How does a small protein hold on to a surface where greasy side chains and an exposed strand edge lie among charged residues? That was the problem posed by this site on leucinostatins biosynthesis cluster protein S, from Purpureocillium lilacinum. All structures and binding effects here were computed, not measured, and could be mistaken.

Our target was: MTLYFAYPNAESGDCKCLGLIFFVKDYYGEKVFPPIGCVGITQFENQASKTNYFSNVDKARSLQKRFMEEAGVDVVGRVKALLQSIVPPGLPVRLAQEDGKSYFAGLLRLINSSALIHADYGPFDGPGWEIGAIKAQLTWNILLKEVRGGESVVYNRFWKGKEDDDKYRDVTKSYGYSRDVIDGCESKKIAPIVGQIALFNPRNFHEVLAIENPEKVSRYTFSSFIGYLPPTAPEGPAIILWS

The starting minibinder, our first baseline, was: SLKEKKKRMLLPMLLSIDIDDEDSEEDKKNLKDIWNNDGDGDDDFDDDDDDFDTESVLYIDLDDD

Backbone model:
């Protein structure tokens, strides 16, 4: 299946799919540089307060539902079904949850300029959250509209925890790391291909390169994290999704 | 089969369980046990070539089932 970011009627005046980025007050670019557009909510940005996170999940889910209804495709549901079809029956695939409240999963992102070198690891971002108990983490990412450039680069360098933050965190940027952290490391470029999921371990340092023609096209992706919960987890082993 | 190819490719990525975790070998064993209980895997996850380029990213076409 090829996913299309078709804005069905530019004359309607309503903000639809991609237009949500320009009219939603949660536009991410004001918080980070280079700017990143986002529809959805992250645990990372709300890690200090579960109450604040879960009080905003419904709004984020409503915007995602509106996109999926207008685009005619449930990307997150299809990724979940795909994962469930691959993993054994003993590993249910589900959203991460807290006391019966489901997390949000499936960020729609706009990254034209770049995303800085960074790493993600749920147990360090969410001690005391369900994601804090995962033993492995992946991300899935899918391009929604063709662009030139905008490759993801994954480095053969795991984030080592606070030690790396102390040494390499770029103090001028909220989430980025100095390029010194990946100096001399092997890397893999992921060319973004419409409709193809790329999965990688986001604890490896990674970045997104700028697209070639940002005045003419935009780089839109869907993504979430994937976590493995072990048999010792309260609800048993699972593959959980969150953002 | 296509399903078994995807299954064979996903497990090694999940086995990149955090080595700094003192329980990592037990966690790897538990995951392998769950995976193998779905049936005898005659596939080898023996990655003779620890090439980062071939192990670091898995590509799956959405709706390819």
């Amino acid at each position: 299946m090829t996913l299309y970011f078709a804005y069905p009627n530019a004359e309607s005046g309503d903000c639809k799919c991609l237009g949500l980025i320009f009219f939603v007050k949660d536009y991410y670019g004001e918080k980070v540089f280079p700017p990143i557009g986002c529809v959805g909510i992250t645990q990372f940005e709300n890690q200090a307060s579960k109450t604040n996170y879960f009080s905003n999940v419904d709004k984020a889910r409503s915007l995602q539902k509106r996109f999926m209804e207008e685009a005619g495709v449930d990307v997150v549901g299809r990724v979940k079904a795909l994962l469930q079809s691959i993993v054994p029956p003993g590993l249910p695939v589900r959203l991460a949850q807290e006391d019966g409240k489901s997390y949000f999963a499936g960020l729609l992102r706009l990254i034209n300029s770049s995303a800085l070198i960074h790493a993600d690891y749920g147990p360090f971002d969410g001690p005391g959250w369900e994601i804090g108990a995962i033993k492995a983490q992946l991300t899935w990412n899918i391009l929604l509209k063709e662009v030139r450039g905008g490759e993801s680069v994954v480095y053969n360098r795991f984030w080592k925890g606070k030690e790396d933050d102390d040494k390499y965190r770029d103090v001028t940027k909220s989430y980025g790391y100095s390029r010194d952290v990946i100096d001399g490391c092997e890397s893999k470029k992921i060319a973004p291909i419409v409709g193809q999921i790329a999965l990688f371990n986001p604890r490896n340092f990674h970045e997104v390169l700028a697209i070639e023609n940002p005045e003419k096209v935009s780089r839109y992706t869907f993504s979430s994290f994937i976590g493995y919960l072990p048999p010792t987890a309260p609800e048993g082993p699972a593959i959980i999704l969150w953002s | 089969s296509l399903k078994e190819k995807k299954k064979r490719m996903l497990l090694p990525m999940l086995l990149s369980i955090d080595i700094d975790d003192e329980d990592s070998e037990e966690d790897k064993k538990n995951l392998k046990d769950i995976w193998n209980n779905d049936g005898d895997g005659d596939d080898d996850f023996d990655d003779d070539d620890d090439d980062f380029d071939t192990e670091s990213v898995l590509y799956i076409d959405l709706d390819d089932d």

The first candidate carried Y59I, in the binder's strand. Relative to the baseline, it was predicted to bind slightly better. Tyrosine had rested on target I190, Q196 and A198; isoleucine gave up I190, while binder V57, I60 and L62 picked up packing nearby. Beta-branched side chains suit strands, which may explain the gain. This became the baseline.

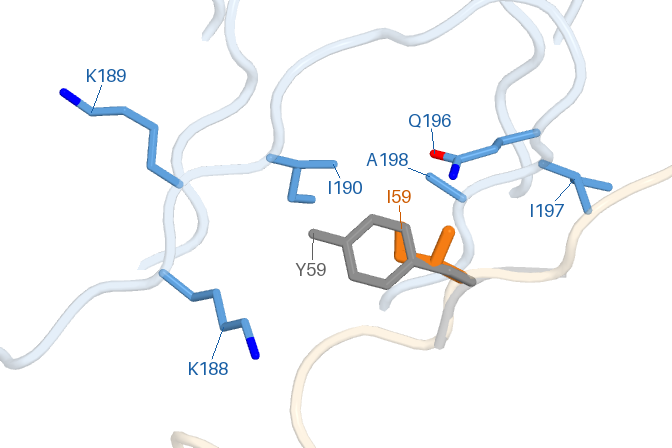
Y59I beside target I190, Q196 and A198, with the old side chain gray, the new one orange and target residues blue. Only one of the repeated predictions is pictured each time, with dashes for its possible hydrogen bonds; a bond that most other predictions lack is treated as absent in the text.

K6I+S16N+W35V was predicted to be very detrimental to binding. In the baseline, K6 had touched target I86, S16 had hydrogen-bonded to target N201, and W35 had covered target V87, P88 and L91. The candidate could not be placed reliably, so no single edit could be blamed, and it was dropped.

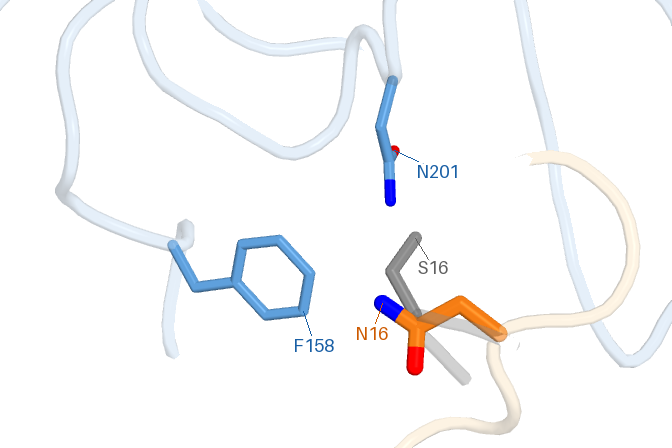
S16N near target F158 and N201.

Next came K7R+E55A. The predicted consequence: slightly strengthened binding. In the first helix, arginine kept lysine's contact with target I86 and also reached P88, while binder loop position 55 made no lasting contact either way. Arginine's broader tip may have helped, but the edits were not separated. Both were carried forward.

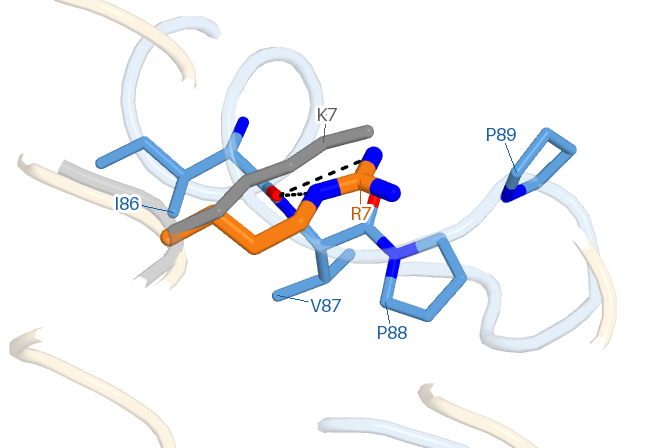
K7R beside target I86 and P88.

Basically, R7I+I17E pushed predicted binding far downward. R7 had lain against target I86 and P88, and loop residue I17 against target K135. Glutamate near a lysine might sound attractive, but no dependable structure emerged to show what happened. The baseline stood.

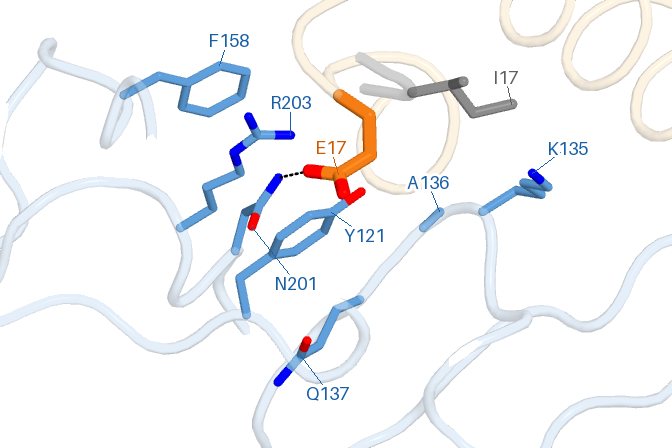
I17E near target Y121, K135 and R203.

Relative to the baseline, N30D+V57E+L62F was predicted to bind worse. Position 30 stayed on target P231. Position 57 kept target I190 but lost K188, forming no salt bridge. Phenylalanine at 62 reached additional target residues L3, V79 and L82, while binder I34 lost target L91. Perhaps the lost packing outweighed the new; none of these edits was kept.

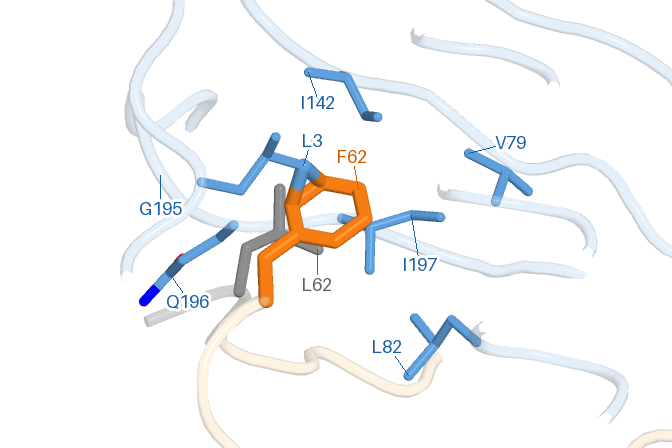
L62F among target L3, V79, L82, I142 and I197.

L31F, in the second helix, was expected to be neutral for binding. Leucine and phenylalanine both leaned on target Y228, and first-helix contacts were reshuffled around target I86. An aromatic partner for that tyrosine apparently offered no net advantage, and leucine stayed.

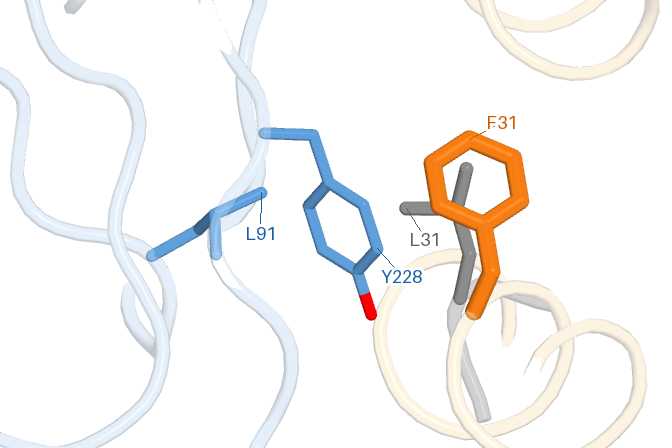
L31F beside target L91 and Y228.

Then D27T, in the same helix. The modelled consequence: weakened binding. Aspartate had both packed against target K135 and formed a salt bridge with it; threonine retained only the packing. Other contacts shifted too, but this edit came alone, making the lost charge pair the simplest explanation. Aspartate remained.

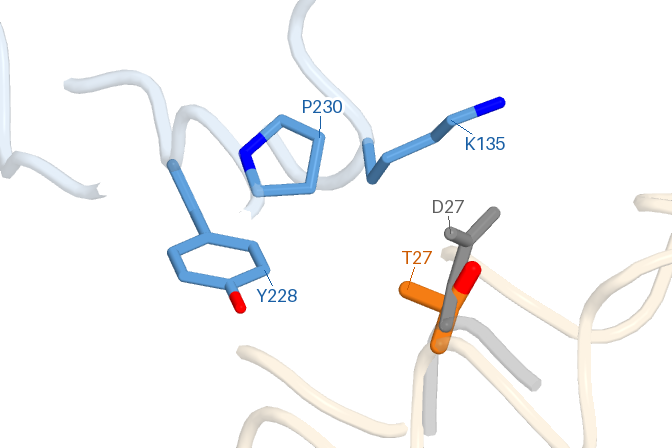
D27T beside target K135, Y228 and P230.

Basically, D20E+W35F+D65F moved expected binding nowhere. Loop residue E20 gained a salt bridge to target R203, and terminal F65 settled on target L82 and I86, where aspartate had only grazed L82. But the smaller ring at 35 kept target P88 while losing V87 and L91. Gains and losses may have cancelled, and the baseline held.

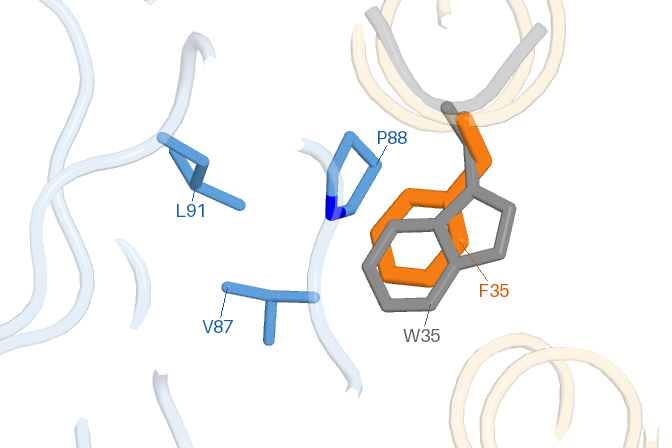
W35F beside target V87, P88 and L91.

Against that baseline, R7N+I59Y was predicted to bind far worse. R7 had contacted target I86 and P88, and I59 target Q196 and A198; the new arrangement was too uncertain to read. Because tyrosine at 59 had earlier been only slightly less favorable, suspicion fell on shortening R7, or on the combination. Both edits were discarded.

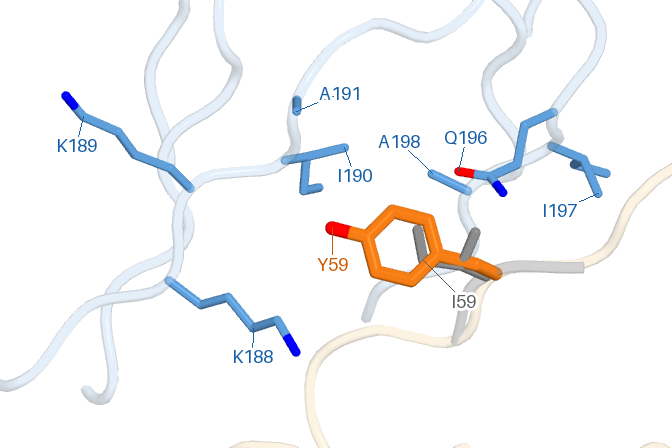
I59Y near target I190, Q196 and A198.

D53Q+L58Y was modelled as detrimental to binding. Glutamine replaced a like-charge encounter with target E186 by a hydrogen bond, seemingly a good trade. In the binder's strand, however, tyrosine kept the backbone hydrogen bond to target L199 but lost leucine's packing against it. That may have cost more than the loop gained, and the pair was set aside.

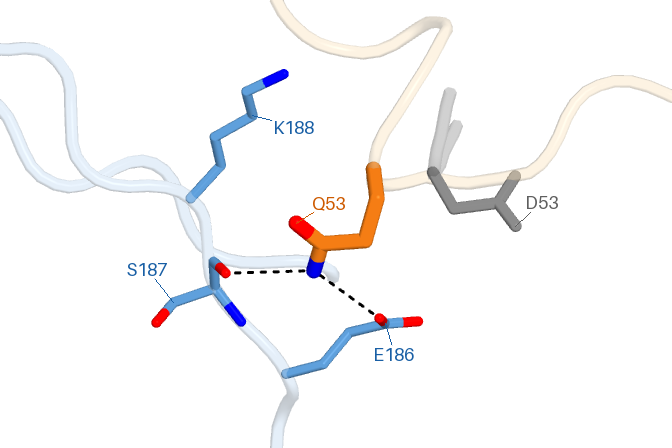
D53Q beside target E186, S187 and K188, with the old binder laid onto the new pose.

For L14Q+T54Q, the computed consequence was greatly weakened binding. First-helix L14 had sat against target L138, whereas loop residue T54 had no consistent partner. Making a hydrophobic contact polar was the plausible cause, though there was no trustworthy structure to confirm it. The baseline was unchanged.

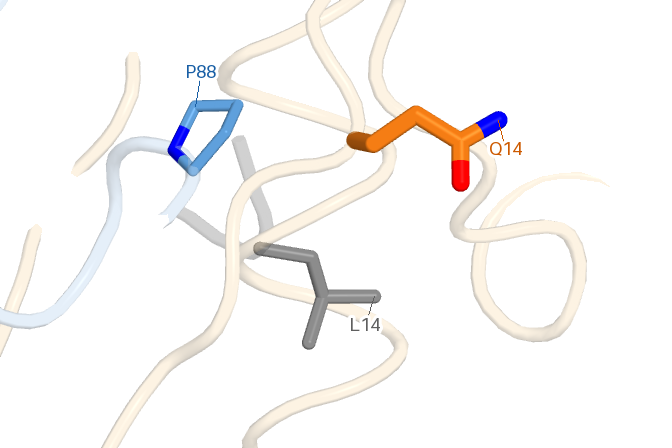
L14Q with target P88, the old binder laid onto the new pose.

Basically, K6Y+N30D+D65F pushed predicted binding upward. Tyrosine took over lysine's contact with target I86, position 30 remained on target P231, and F65 again covered target L82 and I86. Aromatic rings may suit that hydrophobic patch. Still, N30D had appeared in a losing candidate and D65F in a neutral one, and K6Y was never tried alone, so the credit belonged to the set. It became the baseline.

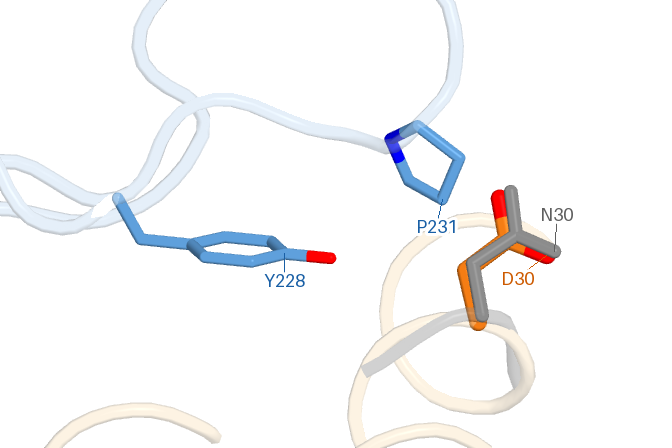
N30D beside target Y228 and P231.

Relative to this baseline, E4K+W35F+L62F was expected to bind about the same. Position 4 stayed clear of steady contact. The ring at 35 kept target P88 and exchanged V87 for L91, while F62 reached target R78, V79 and L82 but stopped packing on G195 and Q196. These looked like even trades, and they were not adopted.

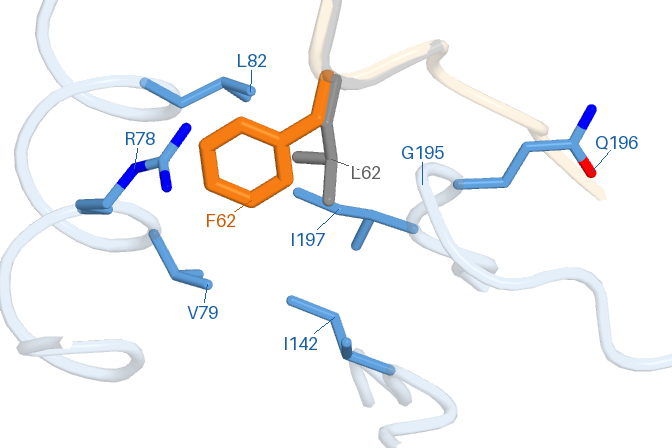
L62F among target R78, V79, L82, I142 and I197.

D18Q+D53K+I60L was predicted to be neutral for binding. Loop residue 18 exchanged a hydrogen bond to target Y121 and a salt bridge to R203 for packing on both. Lysine at 53 removed the like-charge approach to target E186. Leucine at 60 held the strand pairing with target I197 but lost L82. Relieved repulsion may have offset the losses, and the baseline stayed.

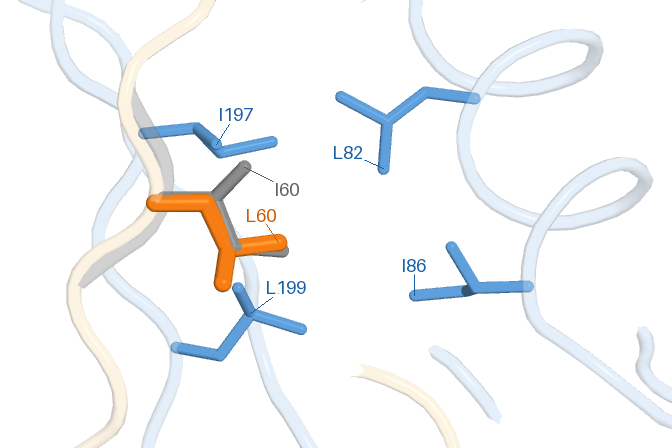
I60L beside target L82, I197 and L199.

The best design overall therefore carried K6Y+K7R+N30D+E55A+Y59I+D65F. It was predicted to bind far better than the start, with moderate confidence in the modelled interface.

Its sequence was: SLKEKYRRMLLPMLLSIDIDDEDSEEDKKDLKDIWNNDGDGDDDFDDDDDDFDTASVLIIDLDDF

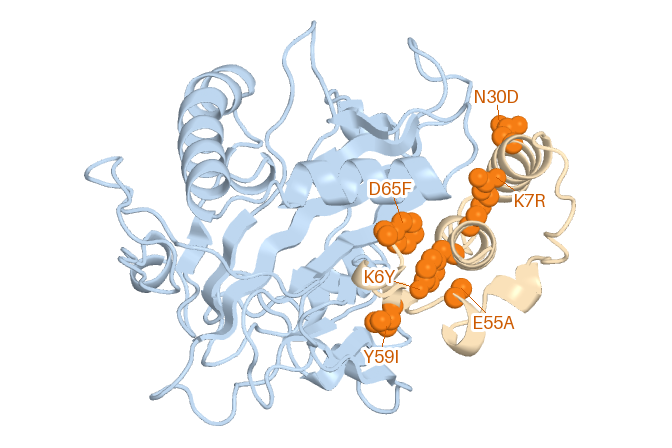
The final complex, target pale blue and binder pale orange, with side chains that differ from the start as orange spheres.

So what did this target want? The predictions favored a binder strand paired through positions 58, 60 and 62 with the backbone of target L199, I197 and G195, carrying aliphatic side chains, with isoleucine slightly preferred to tyrosine at 59. They favored covering the target's L82 to P88 stretch with binder Y6, R7, W35 and F65, and keeping hydrophobic M13 and L14 against target L138, although these roles were inferred from contacts and grouped edits. Binder position 31 accepted leucine or phenylalanine against target Y228.

The clearest polar preference was for an acid at binder position 27, facing target K135. The predictions argued against removing that charge and, less certainly, against giving up the long basic side chain at 7, making 14 polar, or putting tyrosine at 58.